# Mutating a nanobody against an anti-sigma factor antagonist

The target is an anti-sigma factor antagonist from Micromonosporaceae.

Target sequence: MNVSRHDDGAGAVRLALAGELELSTVDQLREHVTREFGTVQRPQQLVIDMAAVTFCDSTGLAALIDARATAADHHADFSVINPSRMTRTIMQVTGLLELLTGADEPCPL

Starting nanobody, numbered sequentially along the chain: QVQLVESGGGPVEAGGSLRLSCAASGRISDRLFFAWFRQAPGKEREFLSVLFWRVGISSIADSVKGRFTMSRDPAKITVYLQMNGLKPEDTAVYYCAASRRLSLPFFSNGGGVDDWGQGTQVTVSS

Predicted complex (target, then binder):
């Protein structure tokens, strides 16, 4: 899995994930999130972009929830954007969709 | 891996309530999903509810929404299914499940479940 960091301006950091988000890869996300909030320039908003994520299991969902908790601990806004149709459906049926995508889900166009 | 022991089943009159318990032991991870399923005689296994252990957030199947709720006790590593307004059609064997992976077959009949309990019988008399 690859994690690309994008400074979207106005205190927003977007971590673009590519590949599979699962047991062998979730530590990469966790390390990037920890790094973002361990620096002097802490983001005011963390966005996890899943457009290039091809697979996400329960370990992946746990890592996203952990990222949300870390952002909340540092008073930053958090959202997941562009989950695949399958990943979004799993988030819906588990009750995690609103938690991860925010109250105003941006439905990817 | 994870051992699951259900309890709290038994006979109950229509309109009554039961609370099922599922005690978990073994290799417990906070990344586990816990779920309840049921299987009535002559029917396929049916998904009822799921709870993500890390955050305690649960979701309930539409067929039982408003009557059934799922919860946990982290100190006892136990999940519960509270069943209210029971009907004869709720008669089934109820299964607890734990899984690290979720897939669409999981929500239809428990496809891909890692660990199952032995089940507990619920019998609702009319």
């Amino acid at each position: 899995m690859n994690v690309s960091r994008h400074d979207d301006g106005a205190g927003a950091v977007r971590l673009a994930l590519a590949g599979e988000l699962e047991l062998s890869t979730v530590d990469q996300l966790r390390e990037h999130v920890t790094r973002e909030f361990g620096t002097v320039q802490r983001p005011q908003q963390l966005v996890i972009d899943m457009a290039a994520v091809t697979f996400c299991d329960s370990t992946g969902l746990a890592a996203l929830i952990d990222a949300r908790a870390t952002a909340a601990d540092h008073h930053a806004d958090f959202s997941v954007i562009n989950p695949s149709r399958m990943t979004r459906t799993i988030m819906q049926v588990t009750g995690l969709l609103e938690l991860l995508t925010g109250a105003d889900e941006p439905c990817p166009l | 891996q994870v051992q699951l022991v259900e309890s709290g089943g038994g006979p109950v009159e229509a309109g009554g309530s039961l609370r099922l318990s599922c005690a978990a032991s073994g290799r417990i991870s906070d990344r586990l999903f816990f779920a309840w399923f049921r299987q009535a005689p002559g029917k396929e296994r049916e998904f009822l509810s799921v709870l993500f252990w890390r955050v305690g957030i649960s979701s309930i199947a539409d067929s039982v929404k408003g009557r059934f709720t799922m919860s946990r006790d982290p100190a006892k590593i136990t999940v519960y299914l509270q069943m209210n307004g029971l009907k004869p059609e709720d008669t089934a064997v109820y299964y607890c499940a734990a899984s690290r992976r979720l897939s669409l077959p999981f929500f239809s009949n428990g496809g891909g479940v890692d660990d199952w309990g032995q089940g507990t019988q619920v019998t609702v008399s009319s």

All structures and outcomes here are computed predictions, not measurements.

## V55W+S99V+L102I

V55W+S99V+L102I is predicted to disfavor binding relative to the starting design, which remains our baseline. The binder's Val55, in CDR2, originally rests on target Ile65. In CDR3, Leu102 meets target Ile90, while Ser99 has no steady partner. The mutant cannot be placed reliably on the target, and we cannot single out a culprit.

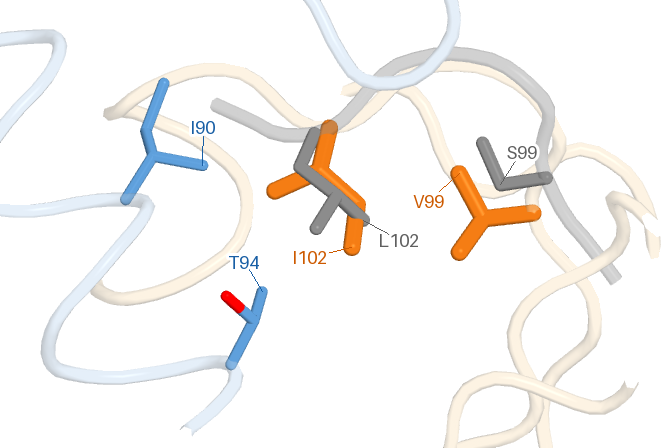
L102I and S99V, with old side chains in gray, new ones in orange, and target Ile90 and Thr94 in blue. Each close-up shows one of several predicted models, with close polar atoms joined by dashes; the text follows the consensus of the predictions, so the two can differ.

## V55W+S99K+R100S

The V55W+S99K+R100S mutant should bind less tightly than the baseline. Binder Arg100 hydrogen-bonds to target Ser58 through its backbone, which serine could in principle also do, but no dependable complex emerges. The bulky tryptophan is shared with the previous mutant, making it a suspect, though neither isolates it.

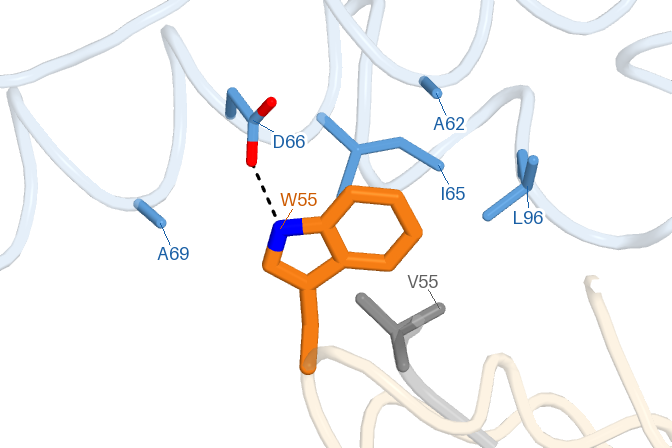
V55W with target Ala62, Ile65, Asp66 and Leu96.

## V55Y

V55Y alone probably impairs binding. Replacing the compact valine beside target Ile65 with an aromatic ring is enough to leave the binding mode uncertain. I would infer that this spot against the target helix accommodates large side chains poorly, which also fits both tryptophan mutants.

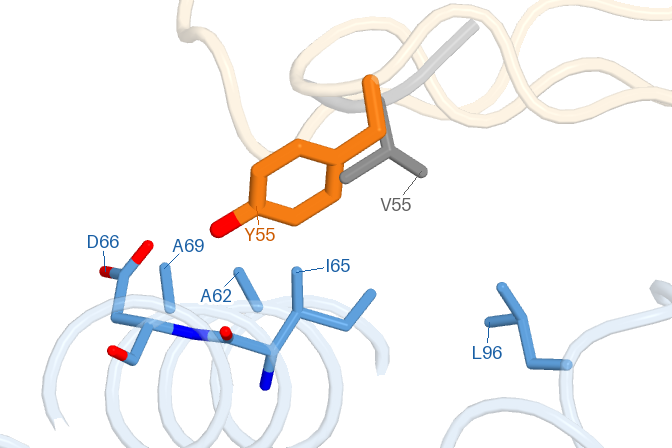
V55Y laid onto the baseline pose, near target Ala62, Ile65 and Asp66.

## V50A

The sequence containing V50A is predicted to bind about as tightly as the baseline. Alanine at this CDR2 position still reaches target Thr94, although binder Ile57 loses its contact with target Leu96. A smaller nonpolar group seems sufficient, but it brings no gain and valine stays.

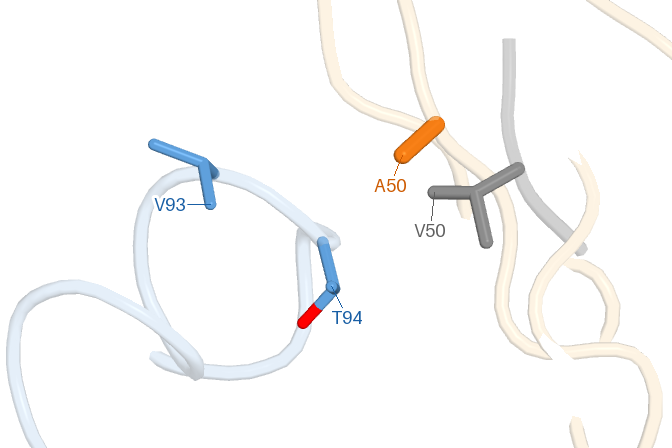
V50A beside target Val93 and Thr94.

## F52N

F52N, in CDR2, is expected to disfavor binding. The phenylalanine ring lies across target Ala62, Ile65 and Leu96, a hydrophobic patch of helical residues. The mutant has no convincing docked arrangement, plausibly because a short polar amide cannot cover that surface.

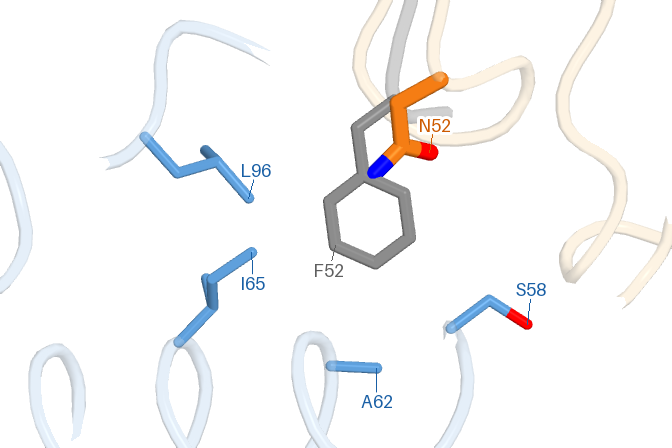
F52N with target Ser58, Ala62, Ile65 and Leu96.

## F33M

The F33M mutant should hold the target less tightly than the baseline. Phe33, in CDR1, sits against target Ser58, Leu61 and Thr94. Methionine is hydrophobic too, yet the placement becomes unreliable, suggesting that a flexible chain is a poor substitute for the flat, rigid ring.

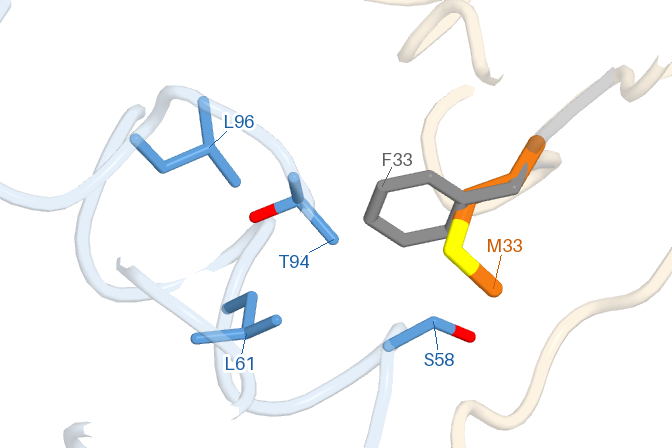
F33M superimposed on the baseline pose, with target Ser58, Leu61 and Thr94.

## I57L

I57L probably weakens binding. The binder's Ile57, in CDR2, lies over target Gly95 and Leu96, where a loop meets a helix. Leucine has the same volume but branches farther from the backbone. Since even this change leaves no trustworthy pose, the fit may depend on precise shape.

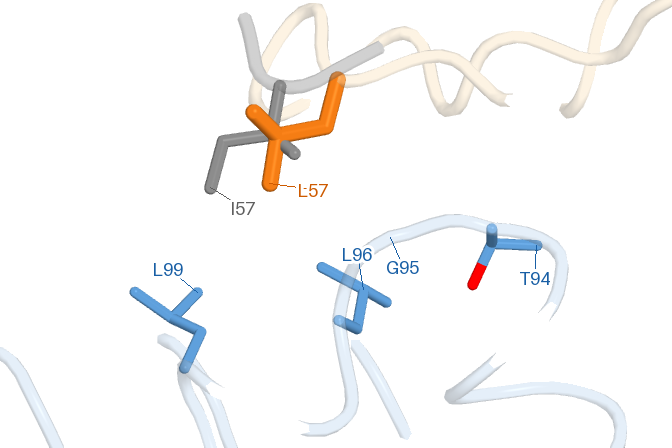
I57L near target Thr94, Gly95, Leu96 and Leu99.

## R101Q

With R101Q, predicted binding is essentially unchanged. The CDR3 arginine leans on target Phe55, whereas glutamine gives up that contact and only grazes target Ser58. Neither the positive charge nor the contact with the ring appears to contribute much. The baseline keeps arginine.

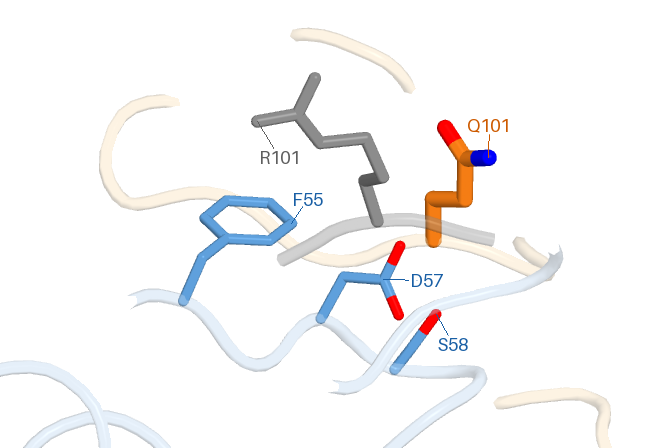
R101Q with target Phe55, Asp57 and Ser58.

## F33L

F33L is predicted to work against binding. Leucine offers a smaller, branched surface in place of the ring that touches target Ser58, Leu61 and Thr94, and the complex is no longer well defined. As with methionine, hydrophobicity alone seems insufficient.

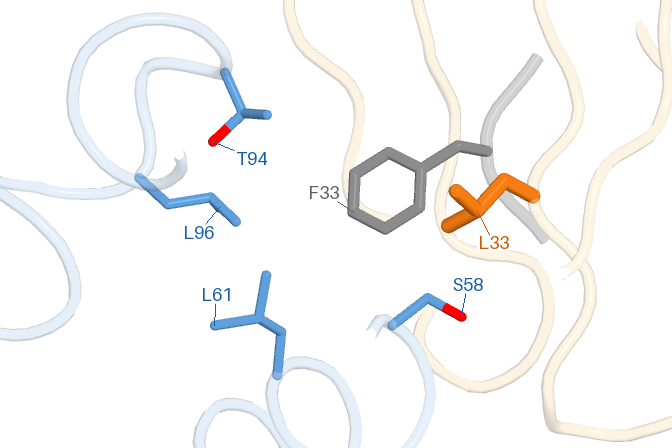
F33L with target Ser58, Leu61, Thr94 and Leu96.

## F33D

The F33D mutant should bind more weakly than the baseline. Aspartate removes the ring and would bring a charge beside target Leu61, where shedding water is likely to be costly. No reliable pose results. Loss of the aromatic surface is the simplest explanation common to all three replacements.

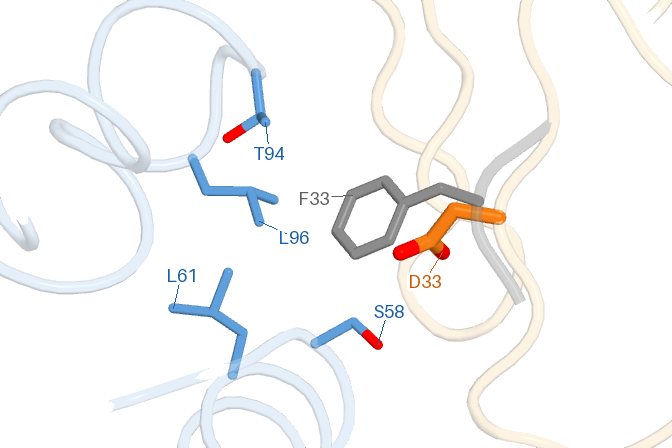
F33D laid onto the baseline pose, near target Ser58, Leu61 and Thr94.

## R31Y+I57E+S99N

R31Y+I57E+S99N probably impairs binding. Binder Arg31, in CDR1, contacts target Thr59 and Ala62 but sits near the like charge of target Arg30. Tyrosine would remove that repulsion, while glutamate puts a charge where binder Ile57 covers target Gly95 and Leu96. Given I57L, I suspect the glutamate, but the docking is uncertain and neither R31Y nor S99N can be cleared.

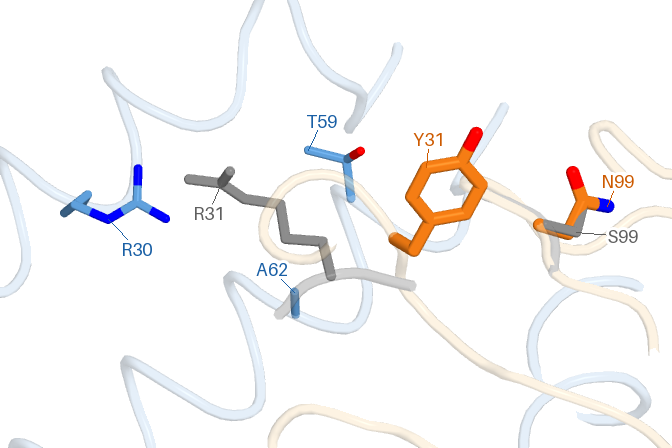
R31Y and S99N overlaid on the baseline pose, with target Arg30, Thr59 and Ala62.

## S59K

The sequence containing S59K is expected to bind more loosely. Ser59, in CDR2, hydrogen-bonds to the backbone of target Val93 and touches target Thr94. Lysine is presumably too long to reproduce this close approach, and the model finds no clear placement for the mutant.

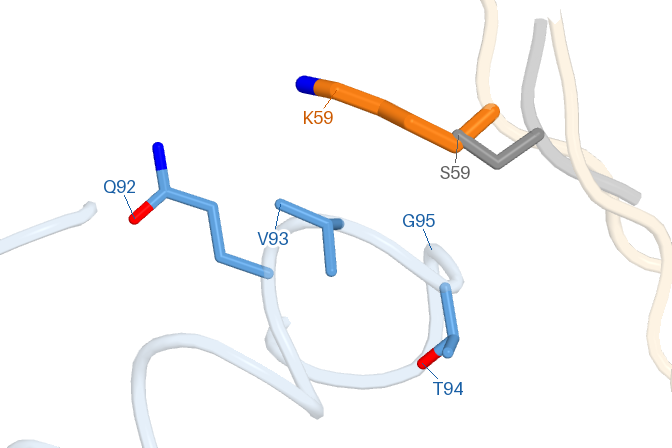
S59K beside target Gln92, Val93, Thr94 and Gly95.

## S103E

S103E, in CDR3, has a roughly neutral influence on predicted binding. Serine only brushes target Ile90, and glutamate finds no lasting partner. The charge is probably tolerated because it can remain in solvent. The starting design is still the baseline.

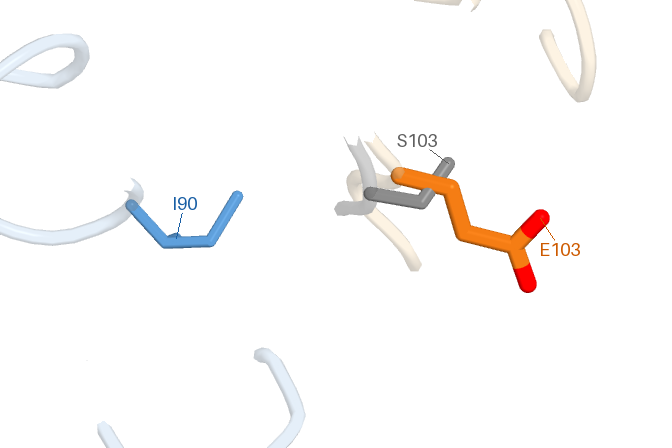
S103E with target Ile90.

## F106M

The F106M mutant should bind far more tightly than the baseline, and it takes over that role. Neither phenylalanine nor methionine at this CDR3 position makes steady contact with the target, so the contacts do not explain the gain. An effect on the loop's conformation is possible, but that is conjecture.

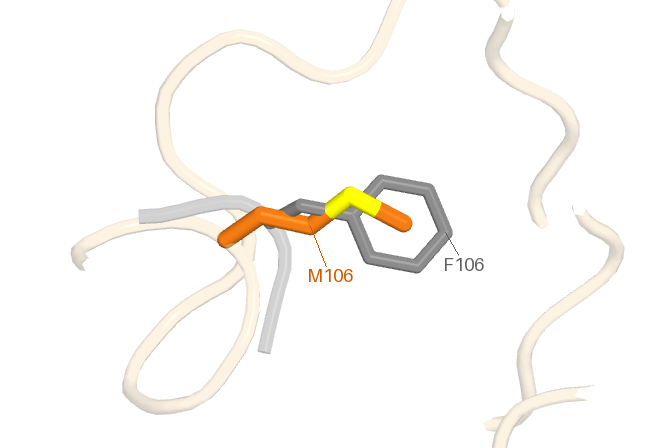
F106M, with no target residue close enough to be drawn.

## V55T

V55T, added to the F106M baseline, probably impairs binding severely. Valine touches target Ile65, but threonine instead hydrogen-bonds to the backbone of target Val93 and contacts target Thr94, with the nanobody in a different pose. The new bond therefore comes as part of a rearranged interface. Threonine is nearly valine's shape, so together with V55Y this suggests a need for both compactness and nonpolar character. Valine stays.

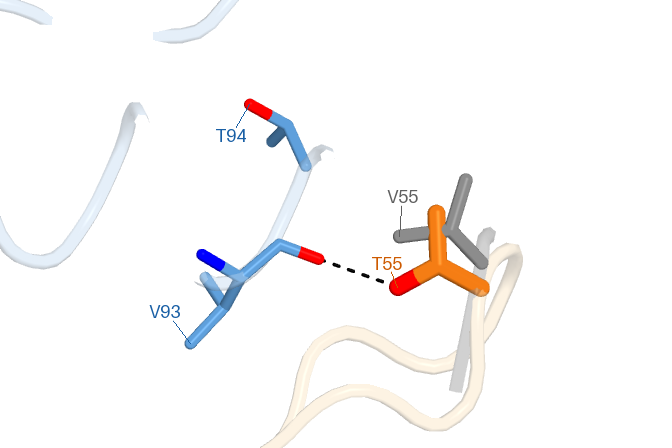
V55T with target Val93 and Thr94, the previous binder laid onto the new pose.

## R54K

The sequence containing R54K is predicted to bind more tightly, and the mutation joins F106M in the baseline. Lysine preserves this CDR2 position's salt bridge to target Asp66 and adds packing against target Ala62 and Ile65. Its slimmer end may let the methylene chain settle along the helix while the charge stays paired.

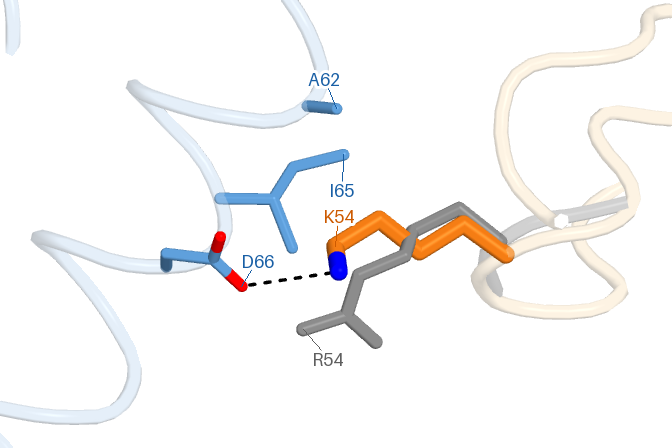
R54K with target Ala62, Ile65 and Asp66.

## R31N+S59T+L102I

R31N+S59T+L102I is predicted to favor binding, and all three mutations are carried forward. In the current baseline, binder Arg31 rests on target Thr59 and hydrogen-bonds through its own backbone to target Ser58. Asparagine keeps that bond, packs against the same serine and forms a hydrogen bond to target Thr59.

Binder Thr59 retains serine's bond to the target Val93 backbone and its contact with target Thr94. With an extra methyl group, it also packs against that valine. Binder Ile102 stays on target Ile90 while exchanging target Ser58 for Asp57. Elsewhere, binder Phe33 loses a contact it had with target Leu96.

The gain belongs to the set, since no mutant separates the three. L102I also appears in the first mutant, so a mutation from a poor combination can still be part of a better one.

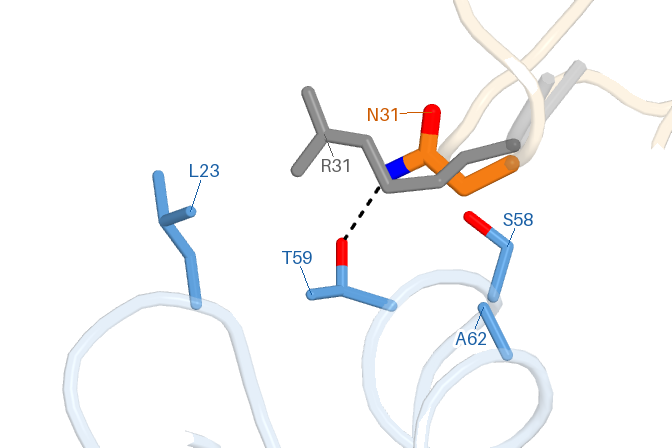
R31N with target Leu23, Ser58, Thr59 and Ala62.

## R31N+R54K+S59T+L102I+F106M

The best design overall carries these five mutations. Its interface is modelled with confidence, and it is predicted to bind far better than the starting nanobody.

Final sequence: QVQLVESGGGPVEAGGSLRLSCAASGRISDNLFFAWFRQAPGKEREFLSVLFWKVGISTIADSVKGRFTMSRDPAKITVYLQMNGLKPEDTAVYYCAASRRISLPMFSNGGGVDDWGQGTQVTVSS

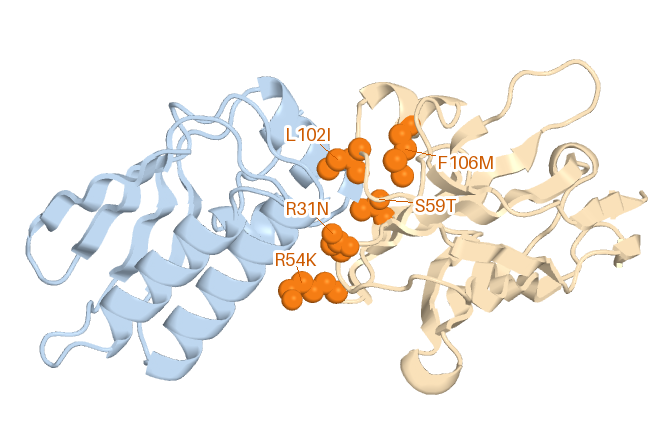
The final complex, with the target in pale blue, the binder in pale orange and the mutated side chains as orange spheres.

## What this target wants from a binder

The predictions favor closely fitted nonpolar side chains over the target's Leu61, Ala62, Ile65 and Val93 to Leu96. On the binder, that means aromatic rings at 33 and 52, a compact valine at 55 and isoleucine at 57. CDR3 extends the cover, with Ile102 on target Ile90, Leu104 on target Met86 and Thr89, and Phe107 on target Val93 and Thr94.

Around this core, the models prefer lysine at binder position 54, paired with target Asp66, and a small hydroxyl side chain at 59 that reaches the target backbone. Asparagine at binder position 31 suits target Ser58 and Thr59, at least in combination. Methionine at 106 is strongly favored over phenylalanine despite having no steady target contact, while binder positions 50, 101 and 103 tolerate the mutations tried.

The predictions argue against removing either core ring from the binder, adding bulk or polarity at 55, shifting the branch at 57, or putting a long charged side chain at 59.